# A Nanobody Against the Molybdopterin Synthase Catalytic Subunit, Mutation by Mutation

Target, the bacterial molybdopterin synthase catalytic subunit: MNISAKIAELKKRPDFAENVGMILAHNGVVRKWSRAQEGKINVLEVRANKNKIEALRQEYLKHEGIYEILVESHSGKFYPGDDLLFIVVAGDIRENVKPVLSDLLNRIKSEAIEKREIFE

Starting nanobody: QVQLVESGGGLVQPGGSLRLSCAASGFTFSDYFMNWYRQVPGQGLEWVTSIFTLGSARYADSVKGRFTVSRDNPKSTVSLQMNSLKPEDTGVYYCMARDLSEPGELHWGQGTQVTVSS

The two are predicted to dock like this:
């Protein structure tokens, strides 16, 4: 997964410069610690529902001023420091872009991603 | 298959008006990101306007106040109303759409000729 490469490719589109005033990105990273309990995380097991993620992406593409939304997620085993989830929202102005990333991030995490923390 | 078909071009006198239309078919989603470009004689391709999925638009400085883009999503059409036309607006006008089901996929129409001359 390479969020910088995705942003670079987005910026090469012929209609980008005329329509985009903000790119806002979420780069979720696996923590070494748990928010729920004490102990060090050895492995994070993740199940991502790709059909639900695409449905959410399409829903938020229908918001005012949104040019493009890119989402990358994978199911499997992840280790502390690994990239977990990319969300990139590009749009005309920050007033349109910021709420979309915030809401979409929360929806993806609650509706499309299941996690299991495995401790040392 | 995605297809874009422009229409409404023609010959018009300076100060006149034309309305271009772009009919789209074959997209997975009814809401697509649409642009108008023009090929001006002796010059490269020039961005004219873009229209977002809900109908807000951006315009090149050279056409602001004279051109208005609009969309009718149920009919899968985008229109370009061109008023106060000038000889420098002469060119081939292309619609270009980006498919929202696959990022970066661009689709071009065949173009329609606009000629502004006395």
């Amino acid at each position: 997964m390479n969020i910088s490469a995705k942003i670079a490719e987005l910026k090469k589109r012929p209609d980008f410069a005329e329509n985009v005033g903000m790119i806002l990105a979420h780069n979720g990273v696996v923590r070494k610690w748990s928010r729920a309990q004490e102990g060090k995380i050895n492995v994070l097991e993740v199940r991502a529902n790709k059909n639900k993620i695409e449905a959410l992406r399409q829903e938020y593409l229908k918001h005012e001023g949104i040019y493009e939304i890119l989402v990358e997620s994978h199911s499997g085993k992840f280790y502390p420091g690994d990239d977990l989830l990319f969300i990139v929202v590009a749009g005309d102005i920050r007033e349109n872009v910021k709420p979309v990333l915030s809401d979409l991030l929360n929806r993806i995490k609650s509706e499309a991603i299941e996690k299991r923390e495995i401790f040392e | 298959q995605v297809q874009l078909v422009e229409s409404g071009g023609g010959l018009v006198q300076p100060g006149g008006s034309l309305r271009l239309s772009c009919a789209a078919s074959g997209f997975t989603f009814s809401d697509y990101f649409m642009n108008w470009y023009r090929q001006v004689p002796g010059q490269g391709l020039e961005w004219v306007t873009s229209i977002f999925t809900l109908g807000s638009a951006r315009y090149a400085d050279s056409v602001k106040g004279r051109f208005t883009v609009s969309r009718d999503n149920p009919k899968s059409t985008v229109s370009l109303q061109m008023n106060s036309l000038k000889p420098e607006d002469t060119g081939v006008y292309y619609c270009m759409a980006r498919d929202l089901s696959e990022p970066g996929e661009l689709h071009w129409g065949q173009g329609t000729q606009v000629t502004v001359s006395s």

The target enzyme helps build the molybdenum cofactor. Every structure and every outcome below comes from computation; none has been measured in a laboratory. Residues are numbered sequentially along each chain.

The nanobody sits on a mixed, strongly charged patch of the target. One side is a loop carrying Arg13, Pro14, Asp15, Glu18 and Asn19. Next to it run a strand with Tyr67, Glu68 and Leu70 and a loop with Glu64, Gly65 and Ile66. Beyond lies a helix offering Arg57, Gln58 and Leu61.

In the starting model, binder Phe33 (CDR1) lies against target Asp15, Asn19 and Tyr67, and binder Phe52 (CDR2) covers Asn19, Gly65, Ile66 and Tyr67. Binder Arg98 (CDR3) forms salt bridges with target Asp15 and Glu68, despite sitting near the target's own Arg13. Binder Leu100 (CDR3) uses its backbone to hydrogen-bond Arg57 and Gln58, while its side chain rests on Leu61.

Each round changes the best design so far, and a mutation is carried forward only if the prediction improves.

## Round 1: Phe33Ile/Ser50Tyr

Together, Phe33Ile in CDR1 and Ser50Tyr in CDR2 are computed to be highly unfavorable, so the starting design stays in place. Phe33 lies against target Asp15, Asn19 and Tyr67, and Ser50 hydrogen-bonds Asn19. The variant's placement is too uncertain to show new contacts. Perhaps isoleucine, lacking an aromatic ring, is a poorer partner for Tyr67, but tyrosine's extra bulk at 50 could matter equally.

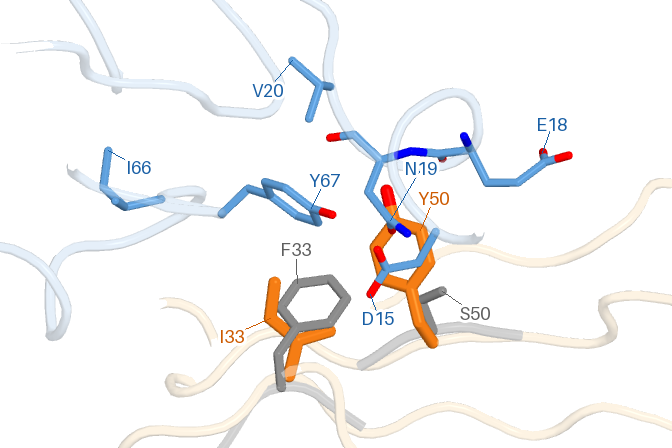
Phe33Ile/Ser50Tyr laid onto the earlier design's pose, with old side chains gray, new ones orange and target residues, including Asp15, Asn19 and Tyr67, blue. Here and below, any dashes link polar atoms that lie close in one sampled model; the discussion ignores those that don't recur across predictions.

## Round 2: Phe33Ala/Leu100Phe

Phe33Ala in CDR1 plus Leu100Phe in CDR3 sends computed binding sharply down, and neither is kept. Alanine is much smaller than phenylalanine, so it probably leaves target Asp15, Asn19 and Tyr67 poorly covered. Leu100 sits over target Leu61, where the larger phenylalanine may or may not fit. The model gives no reliable view of either new side chain, and the pair cannot be separated.

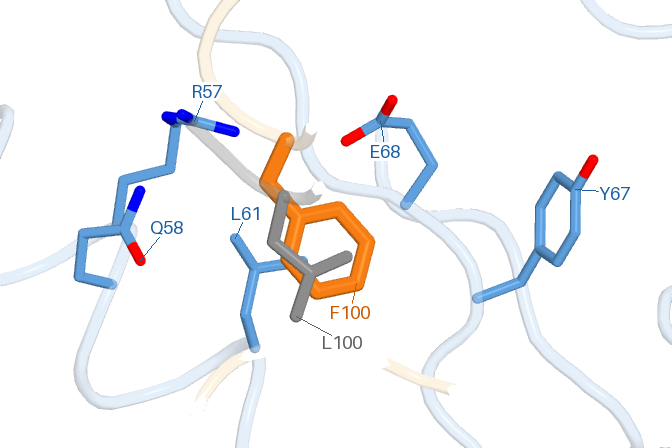
Leu100Phe beside target Arg57, Gln58 and Leu61.

## Round 3: Met96Phe

Met96Phe, a single change at the start of CDR3, badly underperforms in silico, and methionine stays. Met96 only grazes target Pro14 and Asp15, so its contacts alone do not account for so large a predicted loss. One possibility is that the rigid, bulkier ring disturbs its surroundings, but the uncertain model cannot confirm this.

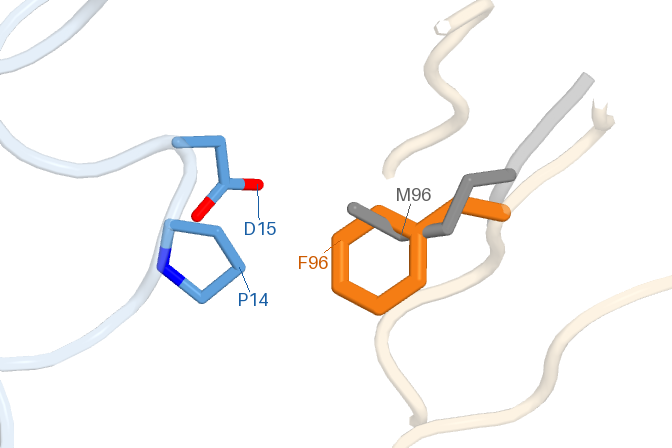
Met96Phe near target Pro14 and Asp15.

## Round 4: Phe52Met/Leu100Val

With Phe52Met in CDR2 and Leu100Val in CDR3, the modelled interface deteriorates severely; the best design so far is unchanged. Phe52 spreads over target Asn19, Gly65, Ile66 and Tyr67. Methionine is greasy too, but it has no aromatic ring, which may be what this surface misses. Valine is also smaller than the leucine that rests on target Leu61, so the blame may be shared. No dependable new contacts can be read.

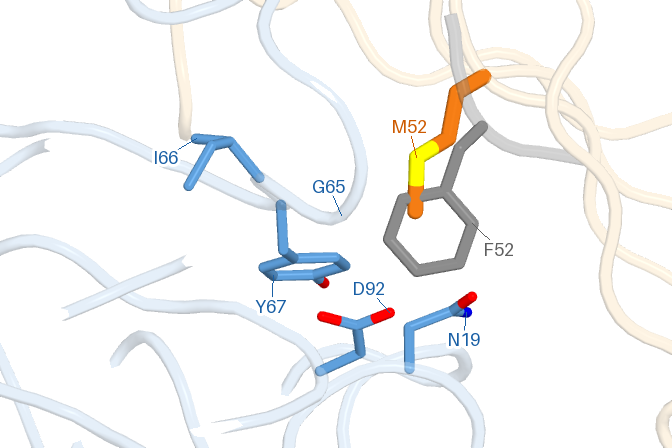
Phe52Met near target Asn19, Gly65, Ile66 and Tyr67.

## Round 5: Phe29Met/Asp31Asn

The CDR1 pair Phe29Met and Asp31Asn is computed to be favorable, and the double mutant becomes the best design so far. Residue 29 has no lasting contact with the target before or after. Residue 31 lightly meets target Lys62 as aspartate, and Lys62 and Gln58 as asparagine. Elsewhere, binder Arg98 now also rests against target Asp15. These small shifts do not clearly explain the gain, and neither mutation can claim it alone.

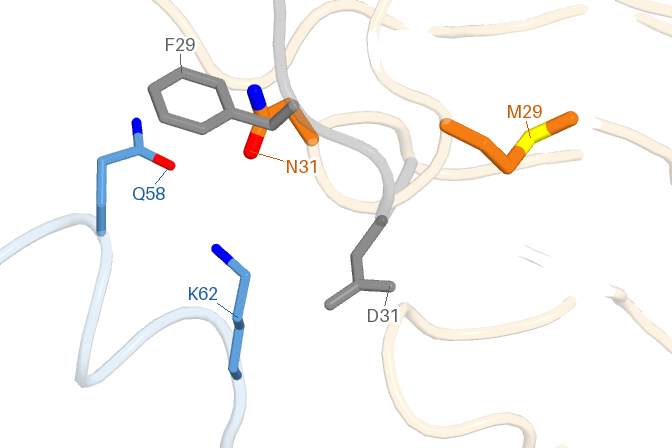
Phe29Met/Asp31Asn near target Gln58 and Lys62.

## Round 6: Arg98Gln

Arg98Gln in CDR3 is predicted to be strongly unfavorable, so arginine remains. Arg98 forms salt bridges with target Asp15 and Glu68, hydrogen-bonds the backbone of Tyr67 and lies against its side chain. Glutamine is polar but uncharged, so it cannot replace the salt bridges, which is the likeliest reason for the drop. Its own position in the model is unclear.

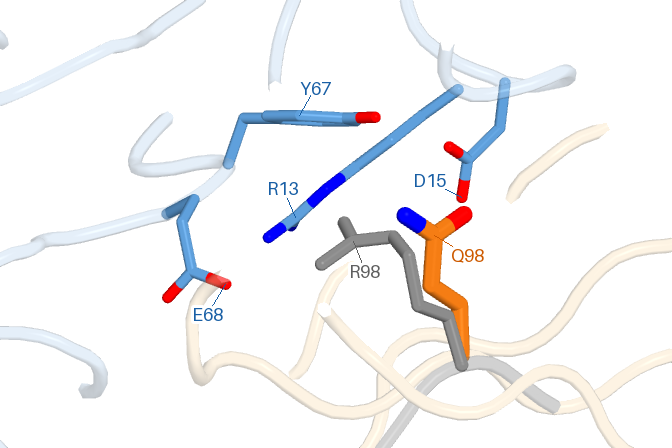
Arg98Gln laid onto the earlier design's pose, near target Arg13, Asp15, Tyr67 and Glu68.

## Round 7: Phe52Tyr/Leu100Tyr

Phe52Tyr in CDR2 and Leu100Tyr in CDR3 leave computed binding essentially level, and the pair is not carried forward. Tyr52 still covers target Gly65, Ile66 and Tyr67, and it hydrogen-bonds the backbone of Asn19. Tyr100 keeps the backbone bond to Arg57 and the contact with Leu61, while reaching Glu68 and the backbone of Tyr67. Tyrosine keeps the aromatic ring at 52, which may be why the new polar contacts come at no net cost, though also with no net gain.

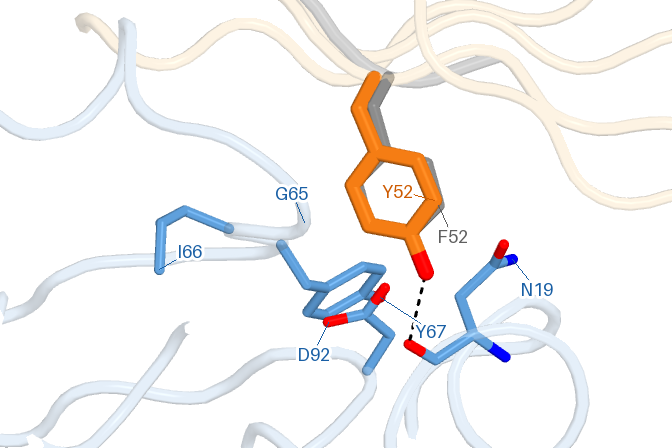
Phe52Tyr near target Asn19, Gly65, Ile66 and Tyr67.

## Round 8: Ser56Tyr/Pro103Ala

Ser56Tyr in CDR2 and Pro103Ala in CDR3 together cause a large predicted loss, and both are dropped. Ser56 merely skims target Gly65, and Pro103 has no stable contact at this stage, so the earlier contacts do not explain the result. Tyrosine is far larger than serine and might crowd the site, but the variant's pose is too unsure to test that idea.

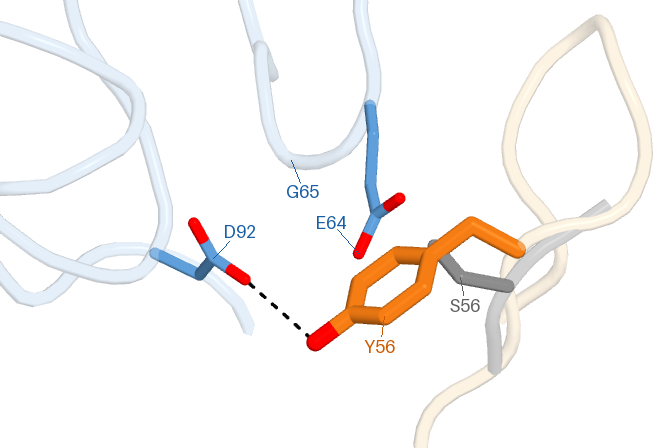
Ser56Tyr near target Glu64, Gly65 and Asp92.

## Round 9: Leu100Glu/Glu102Met

The CDR3 pair Leu100Glu and Glu102Met underperforms in silico, though less drastically than many others, and is set aside. Glu100 keeps its backbone bonds to target Arg57 and Gln58 but loses the contact with Leu61. Met102 gains contact with Arg57, Leu70 and Val71. Meanwhile binder Phe52 lets go of target Asn19 and Tyr67. A charged side chain is a poor substitute for leucine beside Leu61, which may contribute to the loss.

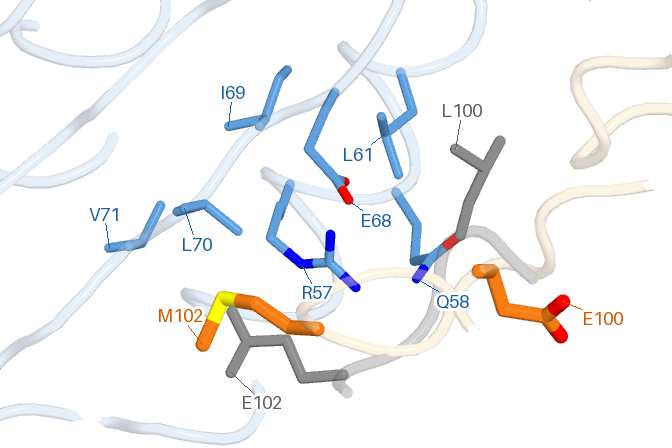
Leu100Glu/Glu102Met near target Arg57, Gln58, Leu61 and Leu70.

## Round 10: Leu54Thr

Leu54Thr in CDR2 outperforms its parent in silico and joins Phe29Met and Asp31Asn in the best design so far. Leu54 rests against target Lys62, His63 and Glu64. Thr54 gives up the first two but hydrogen-bonds Glu64, and binder Ser56 now bonds to Glu64 as well. A small polar side chain probably suits this charged residue better than a greasy one. Because the mutation is tested alone, the predicted gain belongs to it.

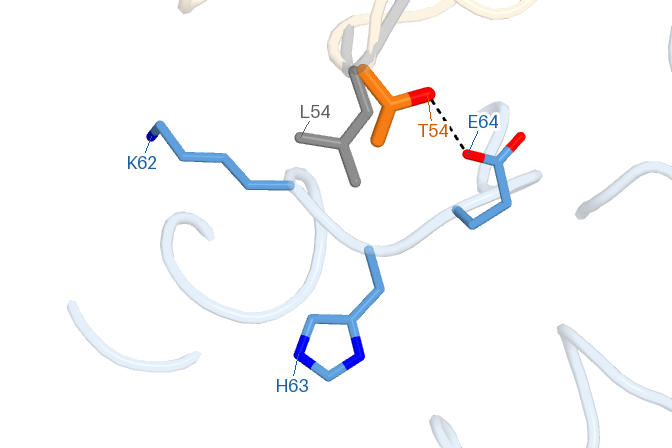
Leu54Thr near target Lys62, His63 and Glu64.

## Round 11: Arg98Gly

Arg98Gly in CDR3 sends computed binding steeply down, and arginine is retained. Glycine has no side chain with which to bridge target Asp15 and Glu68 or to cover Tyr67. Losing both charge and bulk is a likely cause, although the variant cannot be placed reliably.

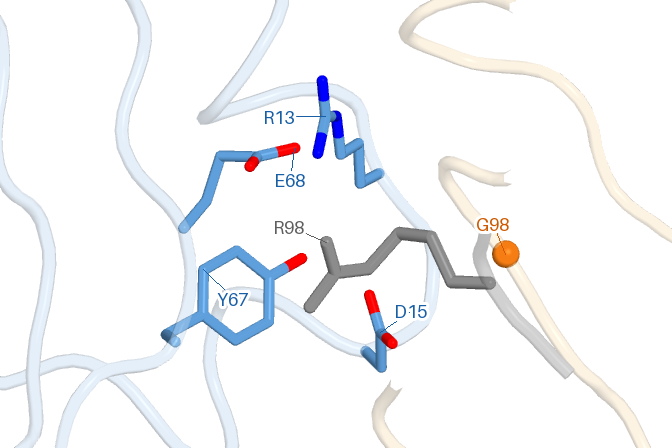
Arg98Gly laid onto the earlier design's pose, near target Arg13, Asp15, Tyr67 and Glu68.

## Round 12: Phe33Tyr/Phe52Leu

Phe33Tyr in CDR1 with Phe52Leu in CDR2 is computed to be highly unfavorable, leaving the best design so far as it was. Tyr33 would keep an aromatic ring facing target Asp15, Asn19 and Tyr67, whereas Leu52 removes one from the surface formed by Asn19, Gly65 and Ile66. That loss of aromaticity may matter, but this pair alone cannot show which change does the harm.

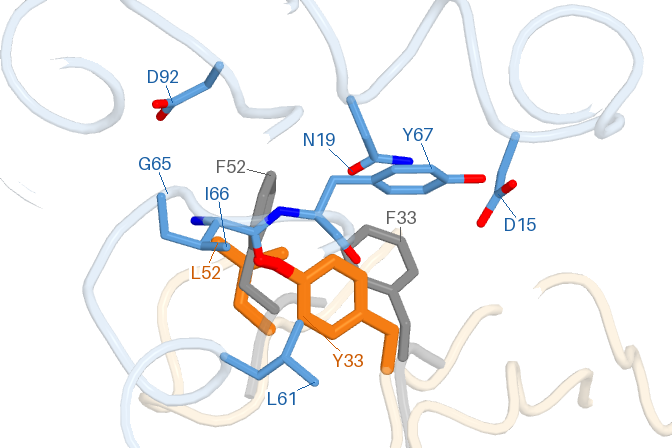
Phe33Tyr/Phe52Leu near target Asp15, Asn19, Ile66 and Tyr67.

## Round 13: Phe52Leu

Phe52Leu, now on its own, still makes the modelled interface deteriorate greatly, and phenylalanine stays. Leu52 holds on to target Gly65 but loses Asn19 and Ile66. Contacts also slip elsewhere: binder Phe33 leaves Asp15, Thr54 no longer rests against Glu64, and Arg58 no longer rests against Glu18. Leucine probably lacks the broad, flat ring needed to cover this surface.

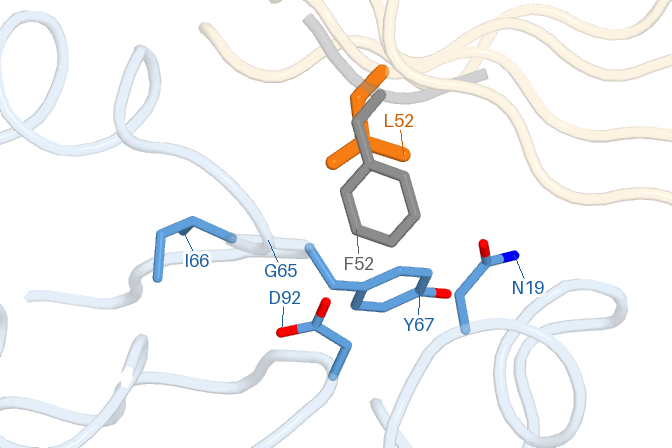
Phe52Leu near target Asn19, Gly65, Ile66 and Tyr67.

## Round 14: Phe52Tyr/Arg98Gln

Phe52Tyr in CDR2 combined with Arg98Gln in CDR3 badly underperforms in silico, and neither is adopted. Tyrosine at 52 was predicted to be neutral alongside Leu100Tyr, while glutamine at 98 was strongly unfavorable alone. The missing positive charge opposite target Asp15 and Glu68 is therefore the more likely problem, though the uncertain pose offers no direct view.

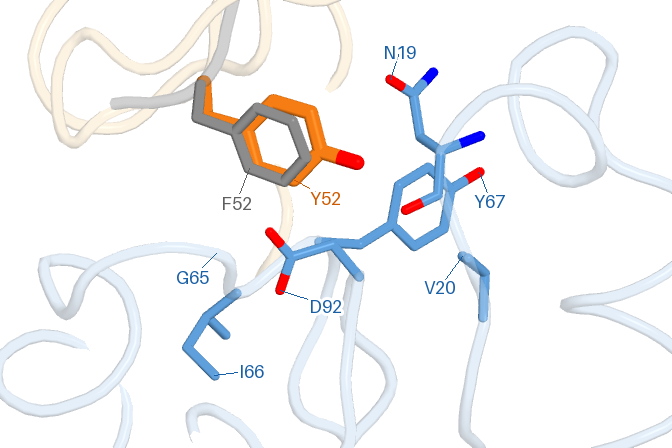
Phe52Tyr laid onto the earlier design's pose, near target Asn19, Gly65, Ile66 and Tyr67.

## Round 15: Phe33Leu/Gly104Asp

Phe33Leu in CDR1 and Gly104Asp in CDR3 produce another large drop in computed binding, so both original residues stay. Leu33 has no ring to set against target Tyr67, a plausible weakness. Gly104 lies lightly beside target Glu9 and Arg13, where an aspartate could be repelled by one and attracted by the other. The model does not resolve how much each mutation contributes.

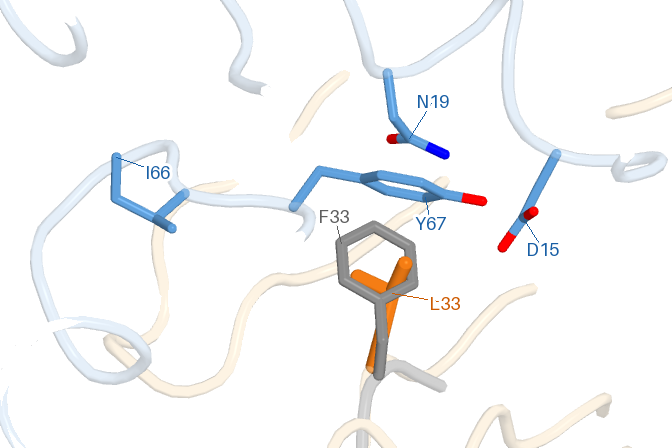
Phe33Leu near target Asp15, Asn19, Ile66 and Tyr67.

## Round 16: Ser101Thr/Gly104Ser

The CDR3 pair Ser101Thr and Gly104Ser is computed to be unfavorable, by a moderate margin, and is not kept. Thr101 still brushes target Arg57 and Gln58, and Ser104 gains hydrogen bonds to Arg13 and Glu68. Against that, binder Pro103 loses target Leu70, and binder Glu102 comes close to target Glu54. Repulsion between those two negative charges may help cancel the new bonds.

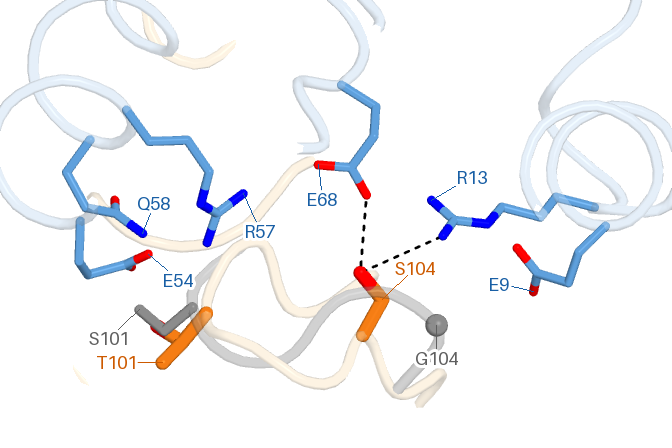
Ser101Thr/Gly104Ser near target Arg13, Glu54, Arg57 and Glu68.

## Round 17: Arg98Lys/Leu100Ile

Arg98Lys and Leu100Ile, both in CDR3, bring a large predicted loss, and the best design so far stands. Lysine keeps the positive charge facing target Asp15 and Glu68, so charge alone may not be enough at 98. Isoleucine is still greasy but shaped differently from the leucine resting on Leu61. With no trustworthy pose, the two effects cannot be told apart.

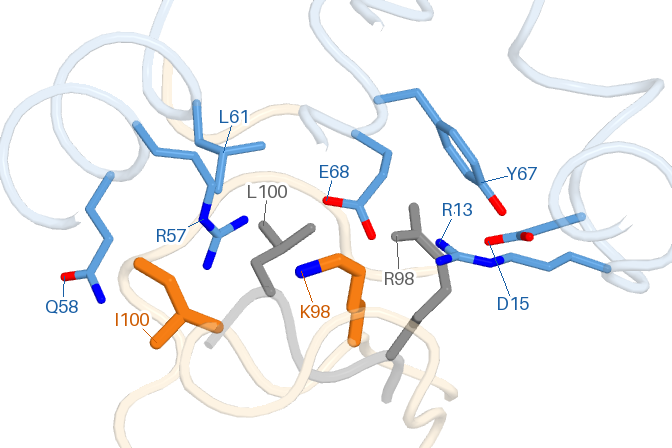
Arg98Lys/Leu100Ile near target Asp15, Leu61, Tyr67 and Glu68.

## The Best Design Overall

The best design overall is the one from Round 10, carrying Phe29Met, Asp31Asn and Leu54Thr. It is predicted to bind far better than the starting nanobody, with a confidently modelled interface.

Final nanobody: QVQLVESGGGLVQPGGSLRLSCAASGFTMSNYFMNWYRQVPGQGLEWVTSIFTTGSARYADSVKGRFTVSRDNPKSTVSLQMNSLKPEDTGVYYCMARDLSEPGELHWGQGTQVTVSS

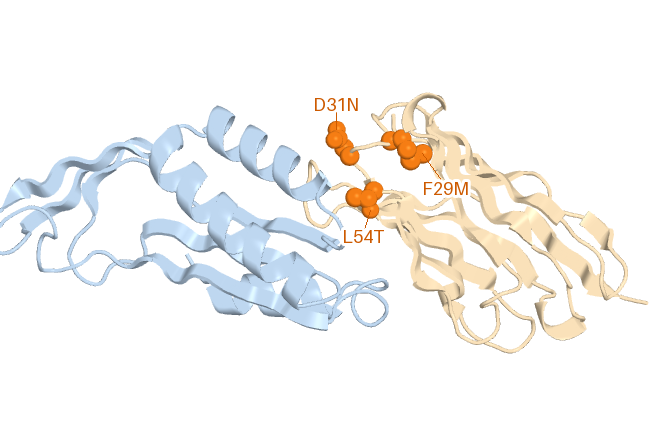
The whole final complex, with the target pale blue, the binder pale orange and the side chains that differ from the start shown as orange spheres.

## What This Target Wants From a Binder

The predictions favor arginine at binder position 98, facing target Asp15 and Glu68. Glutamine and glycine each fail there alone; lysine also fares badly, but only alongside another mutation. A side chain without positive charge is best avoided.

Position 52 favors an aromatic side chain over target Asn19, Gly65 and Ile66. Leucine is strongly unfavorable alone, methionine does poorly in a pair, and tyrosine is tolerated in one pairing. Phenylalanine is also the safest choice at 33, against Asp15, Asn19 and Tyr67, although every replacement there was tested with a partner.

At 54, the predictions favor small, polar threonine beside target Glu64. At 100, leucine over Leu61 remains the prudent choice: tyrosine is neutral in its pair, while the other replacements accompany losses. Methionine is preferred to phenylalanine at 96. The gain from Phe29Met/Asp31Asn is best treated as belonging to the pair.

Binder Asn35, Tyr37, Trp47 and Arg58 also hold the Pro14 to Asn19 loop in the final model. They were never varied, so keeping them is a cautious inference from their contacts.